Designing a nanobody against an EthD domain-containing protein

The target is an EthD domain-containing protein: MQKLVFVLQLRDDMGREEALRYWREAHGPIACKLPGLKKYVQDHATAALEGDLQFGGVAELWFDSREALESALASPEWRATLADVPNFAVLERSWGALVDEVAVV

The starting nanobody, numbered sequentially rather than by an antibody scheme: QVQLQESGGGLVQAGGSLRLSCAASGSTSSIIEMGWYRQAPGKEREFVAAIFPFNLTYYADSVKGRFTISRDNAKNTVYLQMNSLKPEDTAVYYCAVFTTPNTVDPYWGQGTQVTVSS

The predicted pose of the binder on its target:
């Protein structure tokens, strides 16, 4: 399994509930069209353990193999997904990584 | 509209280094991906490296650990640092830039020749 993780910063000019609703209801279906995508999870941040919330949420995307991930990154669906992000989040203040998922339990 | 200007190609001996540059101008606020592809004689154009939003980078296996893609957002310029070059890296290298709203067709640079002698 190959996994992408994104930490998203929501737009400052939208209400938090509005941005999260867009992410779930409008953006989610767009991202689900990625070729080879096996699982997609949105983690909507609800409360900080300390201080103020520092981000809007985390997107997690699973692919069966490196080849499947590479195909998705080369696809028009990936680019359509990226093009939609500014409707609810700020790309310049968000992060992404390829990760190895290690199940400890 | 986006215009691309590539530079930095040339002739280098195996084990050497080159740094490619691609400066984007025009409607650059719509850029969602910058990257490099290459085409050797008689072969299809192949992916080399890309830099996405979130500073996410991705590399073809054949270049991992040897090539580094980076970006200067203020100059809308993408770079490819190519180290430990091999004769197999000989190709025309193309800058590619994807923009909104047409996310299917990239803008291509004119290409820059990289030749690695043994």
């Amino acid at each position: 399994m190959q996994k992408l993780v994104f930490v998203l910063q929501l737009r400052d000019d939208m209400g938090r509930e509005e941005a999260l609703r867009y992410w779930r209801e409008a953006h989610g279906p767009i991202a689900c069209k990625l070729p080879g995508l096996k699982k997609y999870v949105q983690d909507h941040a609800t409360a900080a353990l300390e201080g103020d919330l520092q981000f809007g949420g985390v997107a997690e995307l699973w692919f069966d193999s490196r080849e499947a991930l590479e195909s998705a990154l080369a696809s028009p669906e990936w680019r359509a997904t990226l093009a939609d992000v500014p409707n609810f989040a700020v790309l310049e203040r968000s992060w992404g990584a390829l990760v190895d998922e290690v199940a400890v339990v | 509209q986006v215009q691309l200007q590539e530079s930095g190609g040339g002739l280098v001996q195996a084990g050497g280094s080159l740094r490619l540059s691609c400066a984007a101008s025009g409607s650059t606020s719509s850029i969602i991906e910058m990257g490099w592809y290459r085409q050797a004689p008689g072969k299809e154009r192949e992916f080399v490296a890309a830099i996405f939003p979130f500073n996410l980078t991705y590399y073809a296996d054949s270049v991992k650990g040897r090539f580094t893609i980076s970006r200067d957002n203020a100059k809308n310029t993408v770079y490819l640092q190519m180290n430990s070059l091999k004769p197999e890296d000989t190709a025309v290298y193309y800058c590619a830039v994807f923009t909104t709203p047409n996310t299917v067709d990239p803008y291509w640079g004119q290409g820059t020749q990289v030749t690695v002698s043994s």

All structures and outcomes here are computed predictions, untested by experiment.

1. May I ask whether changing the binder's phenylalanine 54 to glutamine and tyrosine 58 to phenylalanine is bad news for binding? Prediction: yes, very bad news. In the starting CDR2 loop, Phe54 nestles among the target's Phe6, Leu8, Leu91, Ser94 and Trp95, while Tyr58 meets target Glu70 and Leu73. The candidate has no reliable placement. A polar amide probably suits the first, largely greasy patch poorly, though either substitution could contribute.

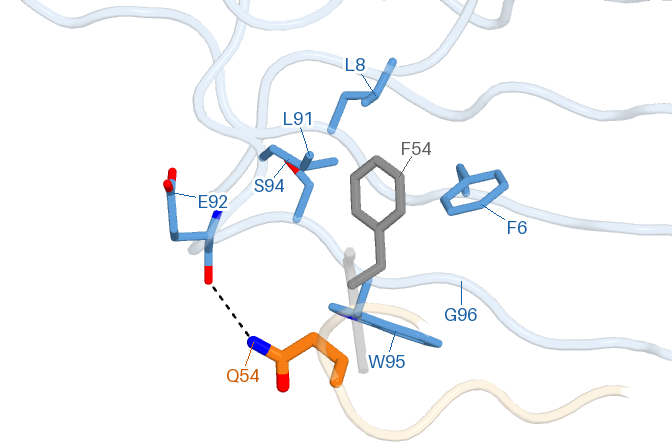
Phenylalanine 54 to glutamine, with the old side chain gray, the new one orange, and target residues including Phe6, Leu91 and Trp95 blue. These views use one predicted model apiece and draw its polar contacts as dashes; the text goes by what most predictions agree on, which may be fewer bonds.

2. Does changing phenylalanine 52 to glutamine and phenylalanine 98 to tyrosine make the binder less effective? Prediction: no, far more effective. In CDR2, Phe52 rests against target Leu73 and Trp78, whereas Gln52 hydrogen-bonds to Trp78 and the Leu73 backbone and touches target Leu82. In CDR3, either ring at 98 lies against target Arg79. The new hydrogen bonds may help, but neither substitution is tested alone. Both carry forward.

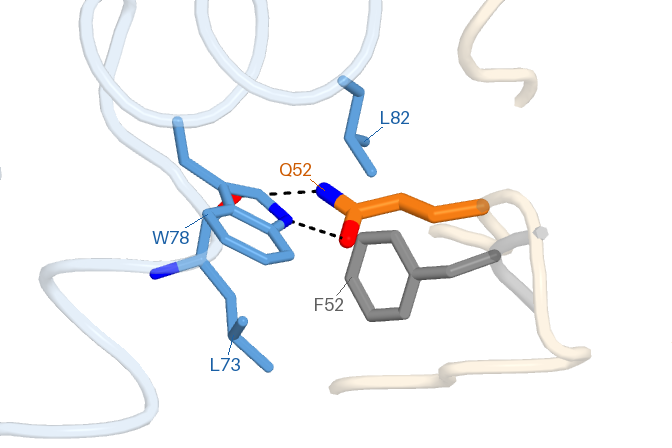
Phenylalanine 52 to glutamine, beside target Leu73, Trp78 and Leu82.

3. Is the candidate with glutamate 33 to arginine and tyrosine 98 to phenylalanine a weaker or stronger partner? Prediction: much weaker, it appears. Glu33 in CDR1 forms a salt bridge with target Arg79, which the binder's Tyr98 also touches. After the changes, no convincing complex emerges, plausibly because attraction between opposite charges gives way to repulsion between two arginines.

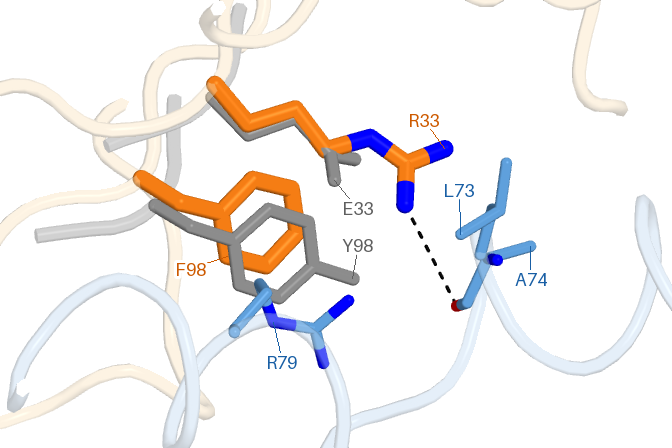
Glutamate 33 to arginine and tyrosine 98 to phenylalanine, with target Leu73, Ala74 and Arg79.

4. How would you rate leucine 56 to isoleucine with tyrosine 98 to phenylalanine? Prediction: neutral, most likely. Ile56 in CDR2 keeps leucine's contact with target Phe6 and adds target Leu73, while the ring at 98 still meets target Arg79. Neither is adopted. Since Phe98 is tolerated here, Arg33 becomes the likelier cause of the previous loss.

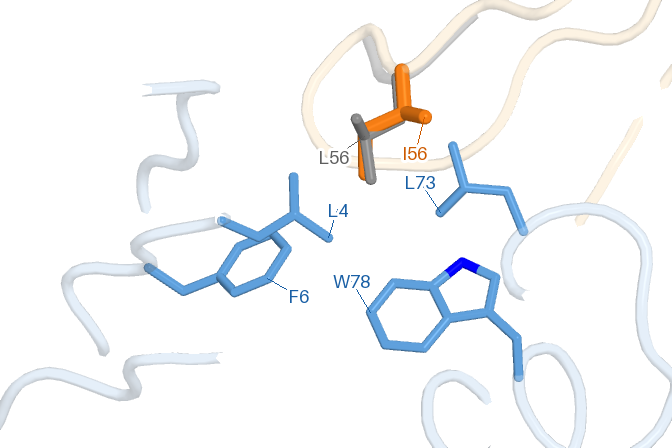
Leucine 56 to isoleucine, with target Leu4, Phe6, Leu73 and Trp78.

5. Is the candidate with phenylalanine 54 to arginine and threonine 103 to isoleucine the better binder? Prediction: no, far worse. In the best design so far, Phe54 sits among target Phe6, Leu91 and Trp95, and Thr103 in CDR3 touches target Arg79 and Ala80, with a backbone hydrogen bond to the former. The candidate cannot be placed with confidence. Burying a charge in the nonpolar patch is a plausible cause.

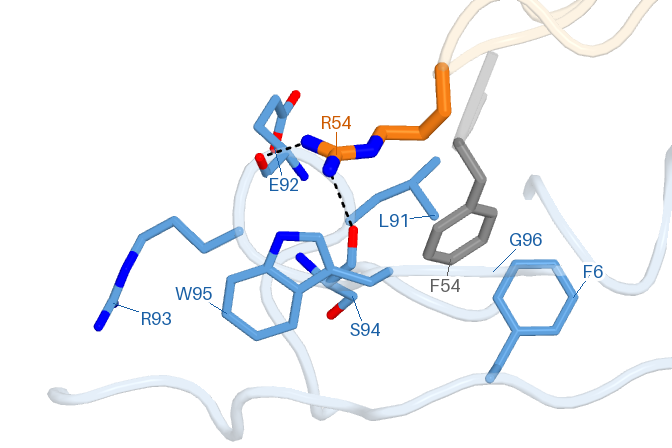
Phenylalanine 54 to arginine, near target Phe6, Leu91, Ser94 and Trp95.

6. Could glutamine 52 to leucine with threonine 100 to leucine give a tighter hold? Prediction: no, a much looser hold. Leucine cannot make the side-chain hydrogen bonds of Gln52 to target Leu73 and Trp78, and in CDR3 it adds bulk where Thr100 meets target Ala83. With no dependable structure for the candidate, we cannot tell which matters.

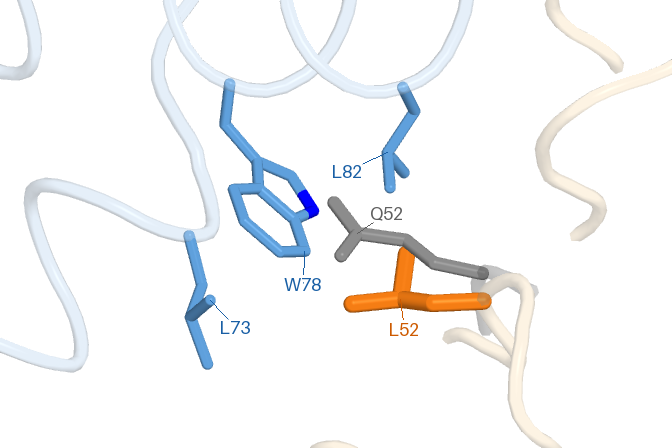
Glutamine 52 to leucine, beside target Leu73, Trp78 and Leu82.

7. Is isoleucine 32 to leucine with leucine 56 to isoleucine bad news for binding? Prediction: no, neither good nor bad. In CDR1, Leu32 retains target Arg79 and Ala83 as neighbours and adds Leu82, while binder position 56 trades target Phe6 for Leu73. These isomers preserve size and greasiness, which may explain the tie. The best design so far stands.

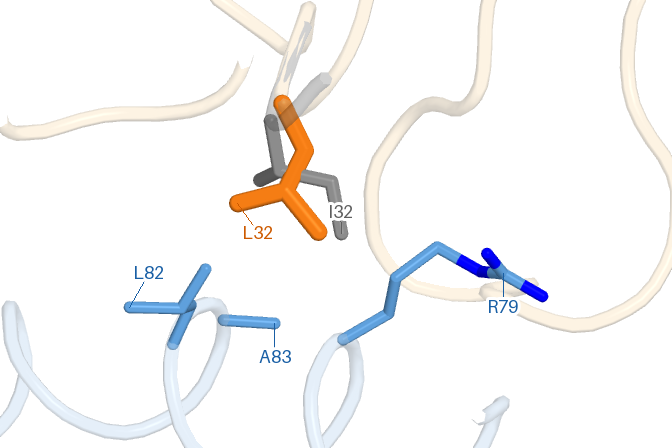
Isoleucine 32 to leucine, with target Arg79, Leu82 and Ala83.

8. Does changing isoleucine 32 to glutamate and tyrosine 98 to glutamate render the binder less effective? Prediction: yes, far less effective. Both original residues lean on target Arg79, and Ile32 also reaches target Ala83. Acids might seem natural partners for arginine, yet no trustworthy arrangement results. Perhaps they sacrifice nonpolar packing and crowd negative charge around the binder's Glu33.

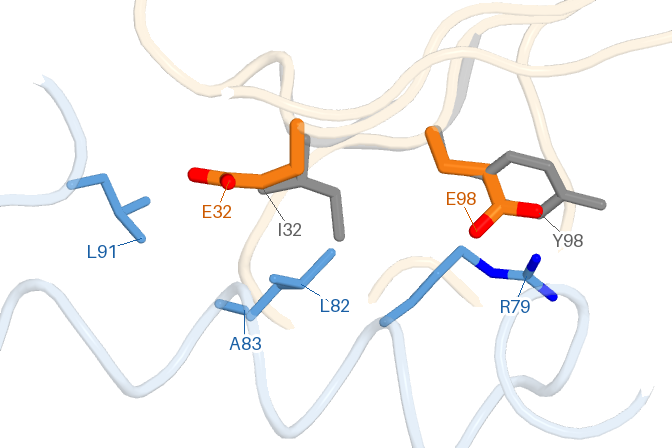
Isoleucine 32 to glutamate and tyrosine 98 to glutamate, laid onto the earlier design's pose near target Arg79, Leu82 and Ala83.

9. Does methionine 34 to threonine with glutamine 52 to leucine make a weaker or stronger partner? Prediction: stronger, it appears. Position 34 in CDR1 makes no lasting target contact in either form. Leu52 loses glutamine's hydrogen bonds and simply rests on target Trp78, while the binder's Ile32 gains target Leu82. These contacts do not readily explain the gain, but Leu52 is evidently tolerable, casting suspicion on Leu100 in candidate 6. Both substitutions are kept.

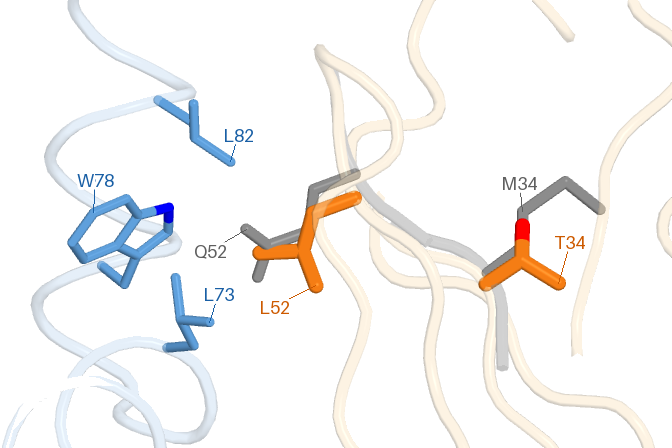
Glutamine 52 to leucine and methionine 34 to threonine, with target Leu73, Trp78 and Leu82.

10. How would you rate leucine 52 to glutamine, tyrosine 58 to leucine and proline 101 to serine together? Prediction: beneficial, most likely. Gln52 recovers its hydrogen bonds to target Leu73 and Trp78. The smaller Leu58 keeps the target's nonpolar Leu73 and Ala74 but here loses Glu70. Position 101 in CDR3 has no persistent contact either way, though nearby Thr103 regains a backbone hydrogen bond to target Arg79. The credit cannot be divided, and all three carry forward.

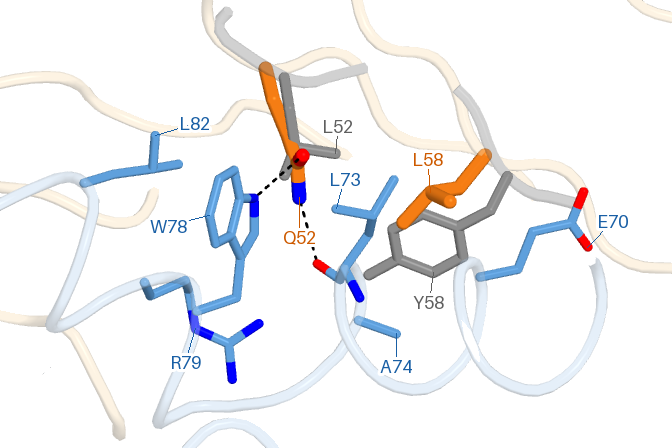
Tyrosine 58 to leucine and leucine 52 to glutamine, near target Glu70, Leu73, Ala74 and Trp78.

11. Do phenylalanine 54 to serine, tyrosine 98 to leucine and threonine 100 to serine yield the better binder? Prediction: no, a far worse one. Ser54 hydrogen-bonds to the backbone of target Gly96 and still touches Trp95, but lets go of the target's Phe6, Leu91 and Ser94. Binder positions 98 and 100 keep their partners, target Arg79 and Ala83, while Thr103 loses its backbone hydrogen bond. One new polar contact probably cannot replace a well-packed ring.

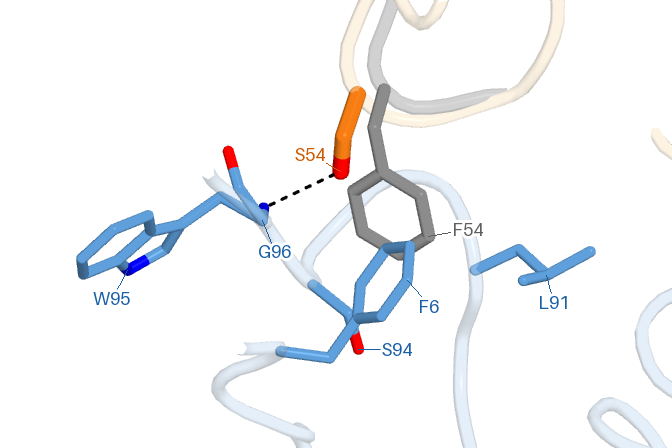
Phenylalanine 54 to serine, with target Phe6, Leu91, Trp95 and Gly96.

12. Could isoleucine 32 to phenylalanine with tyrosine 98 to aspartate tighten the hold? Prediction: no, it becomes much looser. Asp98 adds a salt bridge to target Arg79, but binder positions 32 and 100 both lose target Ala83, Gln52 loses target Leu82, and Thr103 loses its backbone hydrogen bond. The charge pair seemingly fails to repay the disturbed packing.

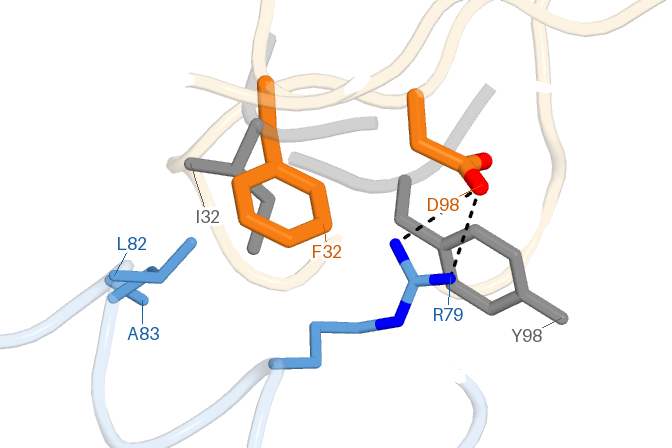
Isoleucine 32 to phenylalanine and tyrosine 98 to aspartate, beside target Arg79, Leu82 and Ala83.

13. May I ask whether phenylalanine 54 to methionine with leucine 56 to tyrosine is bad news for binding? Prediction: yes, it is bad news. Met54 keeps target Phe6, Ser94 and Trp95 but misses Leu91 and Gly96. Tyr56, despite its size, touches only target Leu73, as leucine does. Greasiness alone may be insufficient at 54, where a flat ring covers more of the patch, although Tyr56 could share the cost.

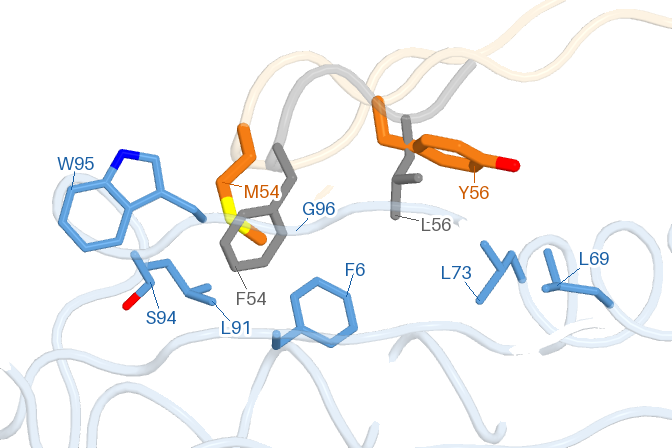
Phenylalanine 54 to methionine and leucine 56 to tyrosine, near target Phe6, Leu73, Leu91 and Trp95.

14. Does changing proline 53 to serine and threonine 103 to tryptophan make the binder less effective? Prediction: no, more effective. Trp103 lacks the backbone hydrogen bond seen with threonine but extends across target Arg79 and Ala80 to Ala83. Ser53 in CDR2 keeps target Leu82 and loses Leu91, while neighbouring Phe54 trades target Gly96 for Leu82. A broad ring plausibly suits the helix surface left open by small alanines. Both substitutions are kept.

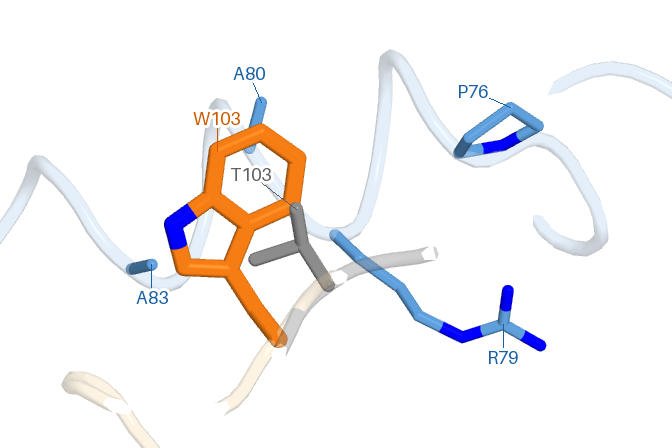
Threonine 103 to tryptophan, with target Pro76, Arg79, Ala80 and Ala83.

15. Is the candidate with leucine 58 to arginine and tryptophan 103 to threonine a weaker or stronger partner? Prediction: weaker, it appears. Arg58 retains leucine's contacts with target Leu73 and Ala74, but forms no salt bridge with target Glu70 and brings positive charge close to target Arg79. Thr103 falls short of target Ala83. Repulsion and reduced coverage may both contribute.

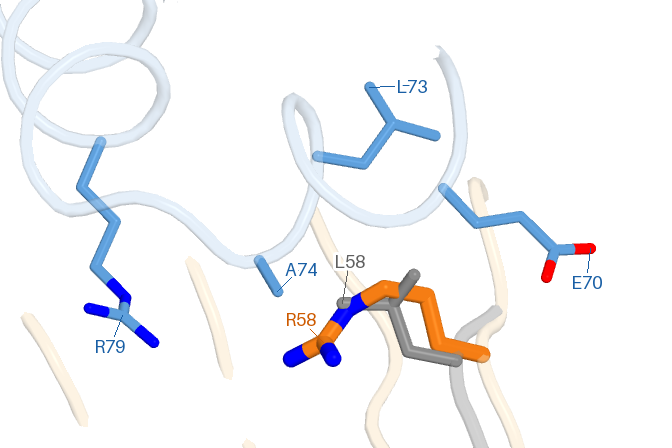
Leucine 58 to arginine, among target Glu70, Leu73, Ala74 and Arg79.

16. How would you rate isoleucine 32 to valine with leucine 56 to phenylalanine? Prediction: harmful, most likely. The shorter Val32 keeps target Leu82 but loses Arg79 and Ala83. Phe56 adds target Leu4 and Phe6 to leucine's partners, Leu73 and Trp78. Extra contacts need not mean a better fit: the ring may crowd its site, or the loss at 32 may dominate.

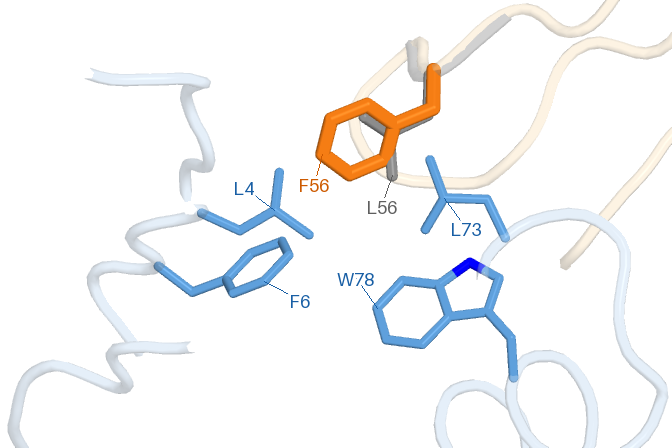
Leucine 56 to phenylalanine, with target Leu4, Phe6, Leu73 and Trp78.

17. Do serine 29 to glycine, tyrosine 98 to aspartate and threonine 100 to arginine make the better binder? Prediction: no, a worse one. Gly29 in CDR1 gives up a faint brush with target Glu92, and Asp98 again forms a salt bridge with target Arg79. Arg100 keeps target Ala83 and Pro86 and adds hydrogen bonds to the target's Asn87 and Ala83 backbone, but the binder's Trp103 slips off Ala83. Losing aromatic packing may outweigh the polar gains, though the contacts do not settle it.

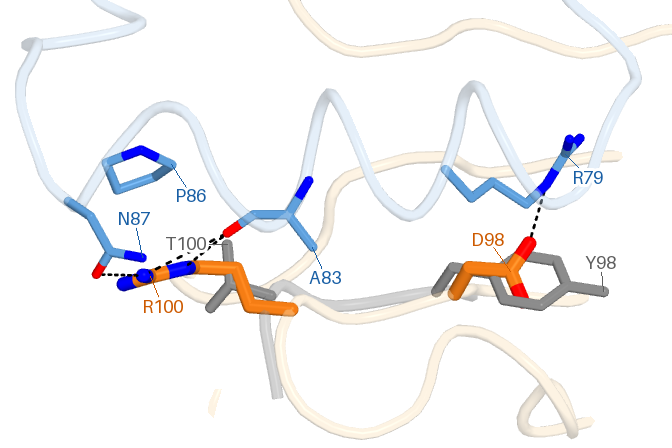
Threonine 100 to arginine and tyrosine 98 to aspartate, near target Arg79, Ala83, Pro86 and Asn87.

The best design overall is candidate 14, predicted to bind far better than the start: QVQLQESGGGLVQAGGSLRLSCAASGSTSSIIETGWYRQAPGKEREFVAAIQSFNLTLYADSVKGRFTISRDNAKNTVYLQMNSLKPEDTAVYYCAVYTTSNWVDPYWGQGTQVTVSS

It carries methionine 34 to threonine, phenylalanine 52 to glutamine, proline 53 to serine, tyrosine 58 to leucine, phenylalanine 98 to tyrosine, proline 101 to serine and threonine 103 to tryptophan, and its interface is modelled with confidence.

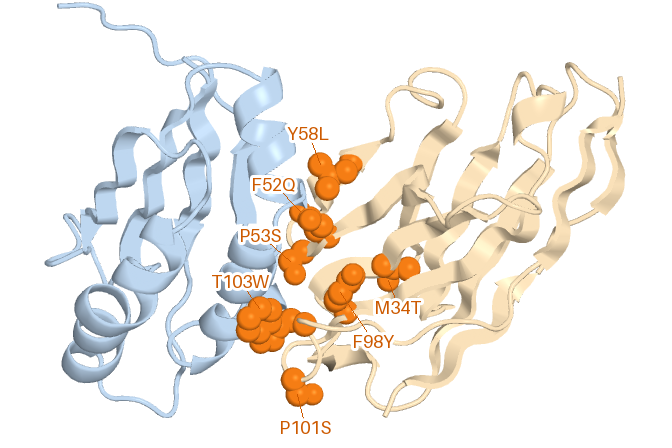
The final complex, with the target pale blue, the binder pale orange and side chains that differ from the start as orange spheres.

What, then, does this target want? In CDR2, the predictions favor Phe54 against the target's Phe6, Leu82, Leu91 and Trp95; every candidate replacing it fares worse. They favor Gln52 hydrogen-bonding to target Leu73 and Trp78, though leucine is tolerated there, and medium-sized nonpolar side chains at 56 and 58 beside target Leu73. Framework Lys64 adds a salt bridge to target Glu70.

Around target Arg79 and Ala83, the predictions favor one acid, the binder's Glu33, surrounded by packing: isoleucine or leucine at 32, an aromatic ring at 98, compact threonine at 100, and tryptophan at 103, which arrives together with Ser53. They disfavor arginine at 33 or 58 and acids at 32 or 98, even when a new salt bridge forms. Because the substitutions come in groups, each of these preferences remains an inference.